The target is a ribbon-helix-helix protein of the CopG family from Actinomycetota, possibly a single domain of it: MAGSKQFSVRVATPVFAALERRAREAGESRTALVERYIDEGLRLDAHPRIWFREAGAARRPAILGTRLDVWQVIETIRQNNNSVVEAAEYLEVPLGHVEACVGYYVEYKDEIDEWTAREQEAAEQAETAWRRSHELFA

The starting binder is a nanobody, numbered sequentially rather than by an antibody scheme: EVQLVESGGGLVQTGGSLRLSCTASGSLTLFNYLGWYRQVPGTQYELVAGITLVGRKFYEDSVKGRFTISRDNAKNTLYLQMNSLKPEDTGMYYCAGYDSWDNEYSWGQGTQVTVSS

Co-folded model of the target and the binder:
């Protein structure tokens, strides 16, 4: 359902100054940044093993304390007989980390599937460029 | 600064098999892409086979059905099983990896594969 609701909050002056500084650094409006902080904050409360890392201009969900994005874990499950246990063994991470990614995926499936599609397309283009660059080595 | 070391090359007759190994000094899961390349001296490198972090495999057309790439993350080792070898498969085989987090490439020193007619 498309829609929005408006509400007002009062924040301390130092908090507002920090918000303005962060918005400038991120290249976002204050409103966009606040909406993102609220959304991400609520997601973190529900999914405490997940965090949002910056990757270029995008923020993507990842397992806290690792170099693994949620989309990578979900795709690894698919590549390992749809088995959470086999994916955890393959990635060398605790089973609970993979389970946390599944829990997040159930709630944000379309978002993660979109990430998967974008990253697979980018990987194919990068592999083509990687082949060309390695052709230049003696 | 992960180092890659290849082994398993050698001399083999046409129709024979070899298994190449590439042992890493750290976890293979640090690489978004791992692969085997080959080169006849004085020519360009050719991608032979690749495998992504998530397990998706890619093969050069001339080796499909004959070569199999695989990985054992627990042993930090990448493999290339080469069956039905042909003289055209002769070359120096290199293991390579790409870490997109740090935008760094790693290459091994190579292992020679010679297929006699």
């Amino acid at each position: 359902m498309a829609g929005s609701k408006q509400f007002s909050v009062r924040v301390a002056t130092p908090v507002f100054a920090a918000l303005e500084r962060r918005a400038r650094e991120a290249g976002e409006s204050r409103t966009a940044l606040v909406e993102r902080y609220i959304d991400e904050g609520l997601r973190l409360d529900a999914h405490p093993r997940i965090w949002f890392r910056e990757a270029g201009a995008a923020r993507r969900p990842a397992i806290l304390g690792t170099r693994l994005d949620v989309w990578q874990v979900i795709e690894t499950i698919r590549q390992n007989n749809n088995s959470v246990v086999e994916a955890a063994e393959y990635l060398e991470v605790p089973l609970g980390h993979v389970e946390a990614c599944v829990g997040y995926y159930v709630e944000y499936k379309d978002e993660i599937d979109e990430w998967t599609a974008r990253e697979q397309e980018a990987a194919e283009q990068a592999e083509t460029a990687w082949r060309r660059s390695h052709e230049l080595f003696a | 600064e992960v180092q890659l070391v290849e082994s398993g090359g050698g001399l083999v007759q046409t129709g024979g098999s070899l298994r190449l190994s590439c042992t890493a000094s750290g976890s293979l899961t640090l690489f978004n892409y791992l692969g085997w390349y080959r080169q006849v001296p004085g020519t360009q490198y050719e991608l032979v086979a690749g495998i992504t972090l998530v397990g998706r495999k890619f093969y050069e057309d001339s080796v499909k059905g004959r070569f199999t790439i695989s990985r054992d993350n627990a042993k930090n080792t990448l493999y290339l099983q080469m069956n039905s070898l042909k003289p055209e498969d002769t070359g120096m085989y290199y293991c390579a990896g790409y870490d997109s987090w740090d935008n760094e490439y790693s290459w091994g020193q190579g292992t020679q594969v010679t297929v006699s007619s």

The site is largely helical. The binder's CDR2 lies against the target's Gln72, Glu75 and Tyr90, while CDR1 and CDR3 meet at target Arg67. Framework residues join those loops along the target helix bearing Glu127, Trp130 and His134. All structures and binding effects here, however plausible, are computed predictions rather than measurements.

What follows from phenylalanine in place of Tyr33 in CDR1, with serine in place of both Gly97 and Asp99 in CDR3?

Result: The combination is expected to hurt, and no reliable pose emerges. Tyr33 lies against target Glu127 and Trp130, Gly97 grazes Trp130, and Asp99 pairs with target Arg67. Serine cannot supply that negative charge, a possible but unisolated cause.

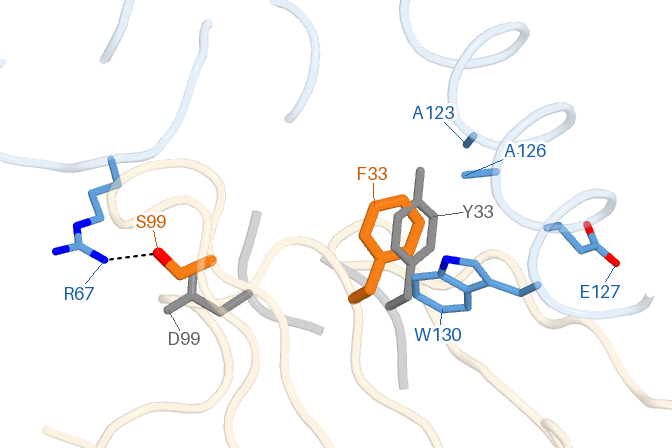
Phenylalanine at 33 and serine at 99 near target Arg67, Glu127 and Trp130, with old side chains gray, new ones orange and target residues blue. Dashes in these pictures mark polar contacts in a single prediction; a bond that most other predictions lack is treated as absent in the text.

How does the starting design fare with asparagine in place of Gly55 in CDR2 and valine in place of Ala96 in CDR3?

Result: Little difference is predicted. Asparagine, like glycine, only brushes target Tyr90, and valine makes less contact with target Trp130 than alanine does. Neither change is kept.

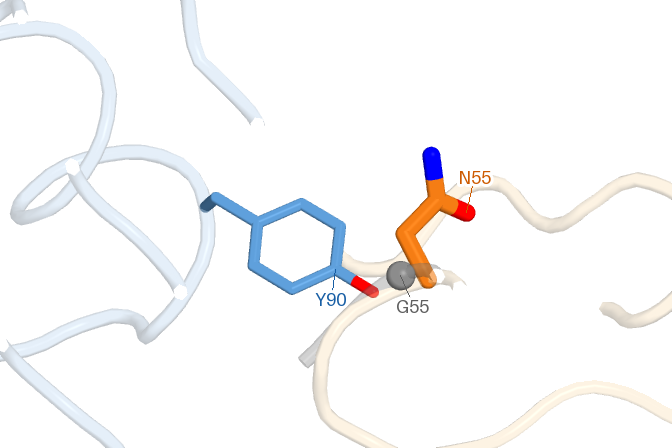
Asparagine in place of Gly55, beside target Tyr90.

What about isoleucine in place of Thr29 in CDR1?

Result: Predicted binding stays about level. Both side chains branch close to the backbone and rest on target Leu91, so the starting design remains the running best.

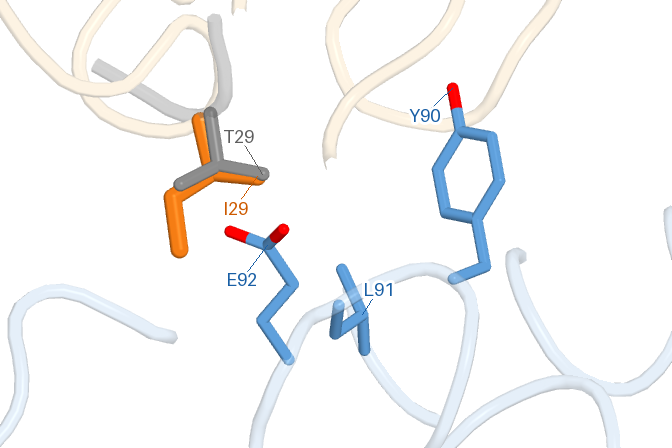
Isoleucine in place of Thr29, near target Tyr90, Leu91 and Glu92.

What comes of aspartate in place of Asn32 in CDR1 and leucine in place of Phe58 in CDR2?

Result: The pair is expected to help, and this candidate becomes the running best. The contacts do not explain why: position 32 still just grazes target Gln72, and leucine gives up phenylalanine's contact with target Glu127.

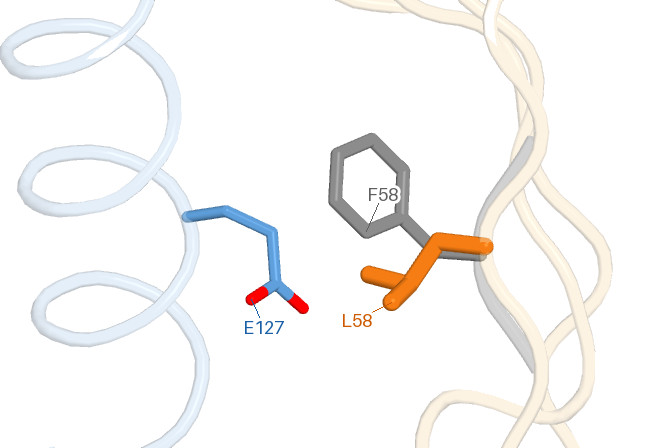
Leucine in place of Phe58, near target Glu127.

How does CDR1 respond to isoleucine in place of Leu30 and asparagine in place of Tyr33?

Result: These changes are expected to hurt. Isoleucine keeps the contact with target Arg67, but the shorter asparagine loses tyrosine's hold on target Glu127. The binder shifts, its Tyr105 leaving target Trp130 and its Asp102 pairing with Arg67. The missing ring may have helped position it.

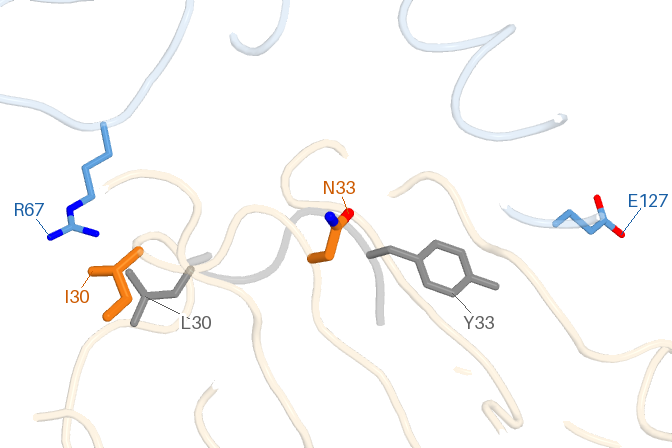
Isoleucine at 30 and asparagine at 33, near target Arg67 and Glu127.

What if a candidate has arginine in place of Tyr33, isoleucine in place of CDR2's Val54 and lysine in place of Asp99?

Result: Binding is expected to suffer, and the pose becomes uncertain. The original residues touch target Glu127, Gln72 with Glu75, and Arg67, respectively. Lysine would bring a positive charge toward Arg67, so repulsion may contribute.

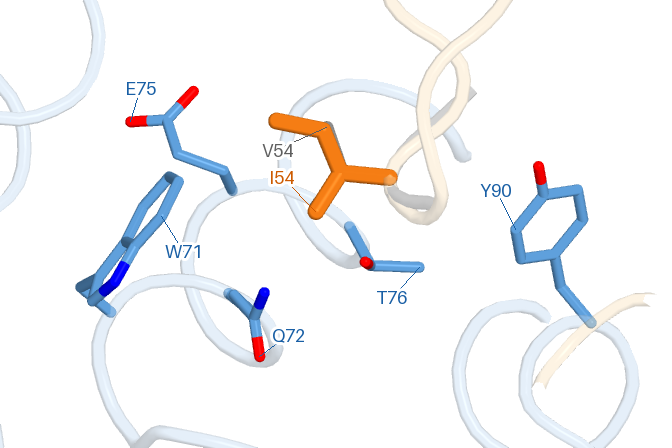
Isoleucine in place of Val54, near target Gln72, Glu75 and Tyr90.

What does glutamate in place of Tyr105 do in CDR3?

Result: It is expected neither to help nor to hurt, and is not kept. A hydrogen bond to target His134 replaces ring packing on target Trp130, apparently an even trade.

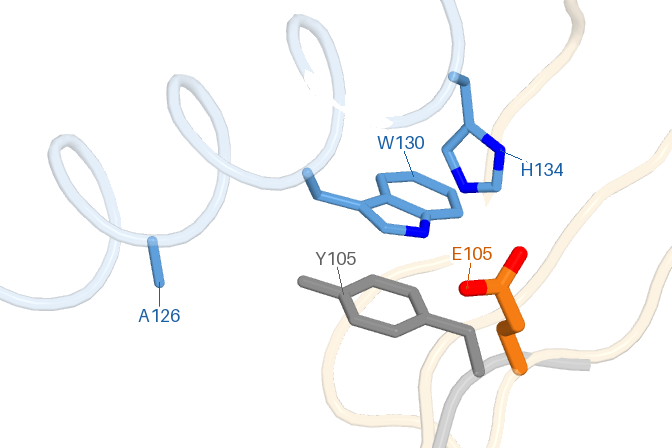
Glutamate in place of Tyr105, near target Trp130 and His134.

And leucine in place of Thr29?

Result: This change is expected to help and joins the running best. Threonine by now only skims target Tyr90, Leu91 and Glu92, whereas leucine settles against the latter two. Since isoleucine brought no gain earlier, shape probably matters as well as hydrophobicity: leucine branches farther from the backbone.

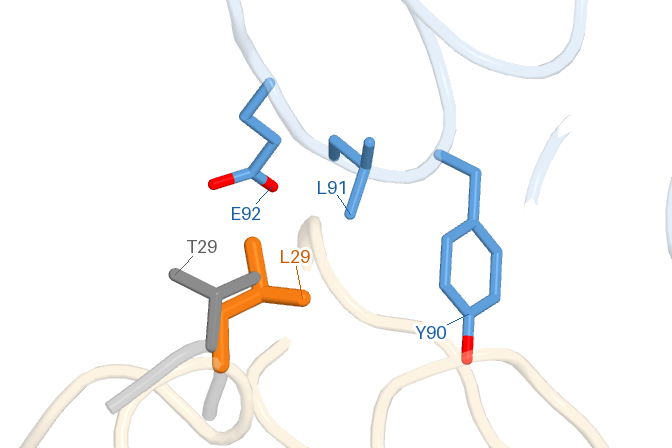
Leucine in place of Thr29, near target Tyr90, Leu91 and Glu92.

What happens with asparagine in place of Leu29 and, in CDR3, tyrosine in place of Trp101 and glutamate in place of Tyr105?

Result: Together they are expected to hurt badly, leaving no dependable pose. Leu29 covers target Leu91 and Glu92, and Trp101 spans target Arg53 and Arg67. Glutamate at 105 was neutral alone, so suspicion falls on the polar residue at 29 or the smaller ring at 101.

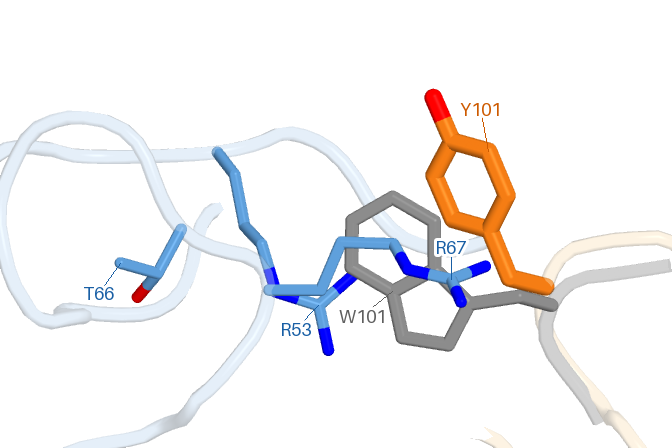
Tyrosine in place of Trp101, near target Arg53, Thr66 and Arg67.

How about lysine in place of Asp32, serine in place of Gly55 and glutamate in place of Asp99?

Result: This set is expected to hurt severely, and the binder cannot be placed with confidence. Asp32 and Gly55 have only glancing contacts, while Asp99 forms a salt bridge with target Arg67. Glutamate's extra length might spoil that pairing, or the charge reversal at 32 might be responsible.

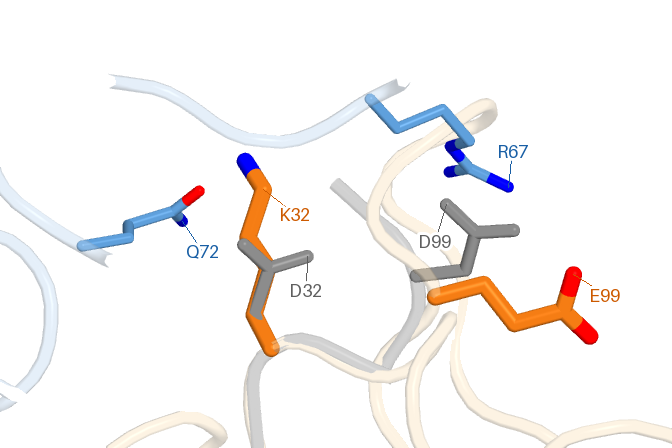
Lysine at 32 and glutamate at 99, overlaid on the earlier design's pose near target Arg67 and Gln72.

What is the effect of methionine in place of Val54, alanine in place of Gly55 and histidine in place of Trp101?

Result: The candidate is expected to hurt binding greatly. Methionine adds target Trp71 to valine's contacts, and alanine reaches target Tyr90. Histidine, however, keeps only Arg67 of the target arginines that tryptophan touches, losing Arg53. A broad aromatic face suits arginine's flat, charged end, so its loss may outweigh the additions.

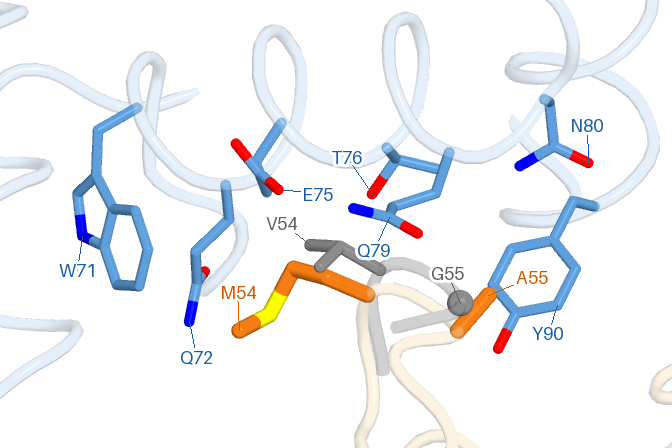
Methionine at 54 and alanine at 55, near target Trp71, Gln72, Glu75 and Tyr90.

Within CDR1, what follows from isoleucine in place of Leu29, glutamate in place of Leu30 and asparagine in place of Asp32?

Result: These are expected to hurt considerably. Glutamate swaps leucine's packing on target Arg67 for a salt bridge, and binder Asp102 also pairs with that arginine. Yet isoleucine scarcely reaches target Leu91, and Asn32 only brushes target Gln72. The new charge pairs apparently fail to offset the lost packing or the loss of Asp32.

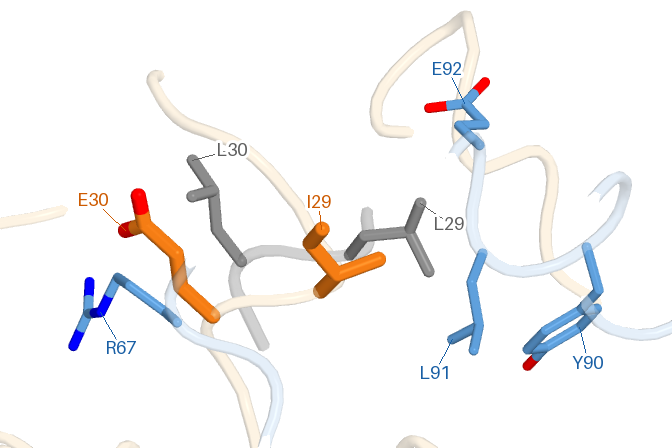
Isoleucine at 29 and glutamate at 30, near target Arg67, Leu91 and Glu92.

What about phenylalanine in place of Leu58, with glutamate in place of both Ser100 and Asp102 in CDR3?

Result: The predicted effect is roughly neutral, and the running best stands. Phenylalanine gains contact with target Trp130 while binder Trp107 loses it, and neither glutamate engages the target steadily. This hints that Asp32 mattered more than Leu58 in their earlier joint gain, though neither is tested alone.

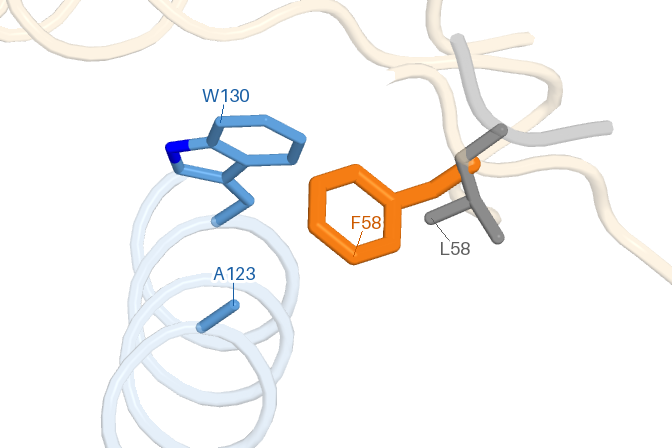
Phenylalanine in place of Leu58, near target Ala123 and Trp130.

How does threonine fare in place of both Val54 and Tyr105?

Result: No real change is expected, and neither is retained. Threonine, shaped much like valine, preserves the contacts with target Gln72 and Glu75. At 105 it loses target Trp130, again suggesting that tyrosine is dispensable there.

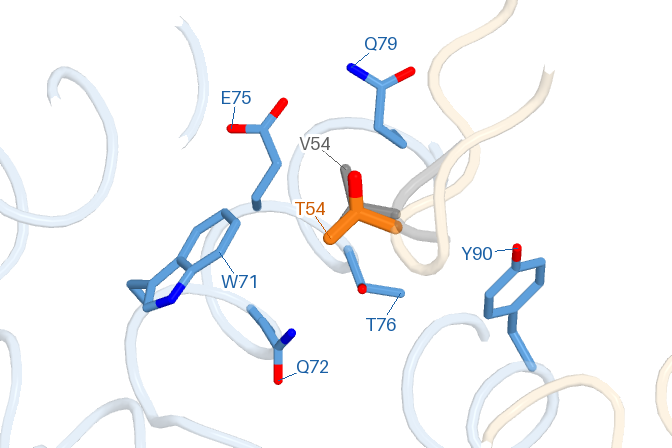
Threonine in place of Val54, near target Gln72, Glu75 and Tyr90.

What comes of leucine in place of Gly55 and phenylalanine in place of Arg56 in CDR2, with lysine in place of Tyr105?

Result: The trio is expected to help and becomes the running best. Leucine presses against target Gln79 and Tyr90, which glycine hardly touches. Phenylalanine trades arginine's salt bridge to target Glu75 and contact with Gln79 for packing on Glu75 and Gln120. Lysine lies along target Trp130 and His134 and hydrogen-bonds to Ser133. Fuller surface coverage may explain the gain, but no single change can be credited.

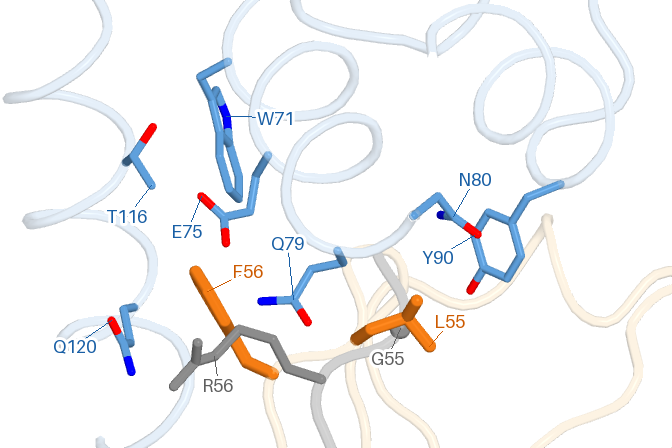
Leucine at 55 and phenylalanine at 56, near target Glu75, Gln79, Tyr90 and Gln120.

That candidate is the overall best, carrying Leu29, Asp32, Leu55, Phe56, Leu58 and Lys105. It is predicted to bind far better than the start, with moderate confidence in the modelled interface.

Its sequence is: EVQLVESGGGLVQTGGSLRLSCTASGSLLLFDYLGWYRQVPGTQYELVAGITLVLFKLYEDSVKGRFTISRDNAKNTLYLQMNSLKPEDTGMYYCAGYDSWDNEKSWGQGTQVTVSS

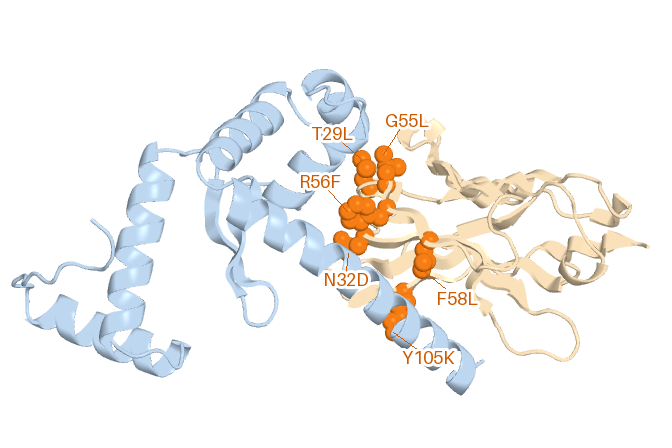
The final complex, with the target pale blue, the binder pale orange and side chains that differ from the start as orange spheres.

For this target, the predictions favor leucine at binder position 29, against target Leu91 and Glu92, the only gain traced to one change. As a group, they also favor hydrophobic bulk at 55 and 56, near target Tyr90 and Glu75, and lysine at 105 along the Trp130 helix. Aspartate at 32 seems worth keeping, although its contacts do not say why. Throughout the starting and final models, the backbone of binder Leu53 and framework residues Arg71 and Asn73 hydrogen-bond to target Tyr90; none was varied.

The predictions also favor preserving binder Tyr33 against target Glu127, Asp99 paired with target Arg67, and Trp101 across target Arg53 and Arg67. Every candidate replacing one of these fares worse, though always with other changes present. Avoid smaller rings at 101 and a lost or reversed charge at 99, and do not assume that a new salt bridge makes up for lost packing.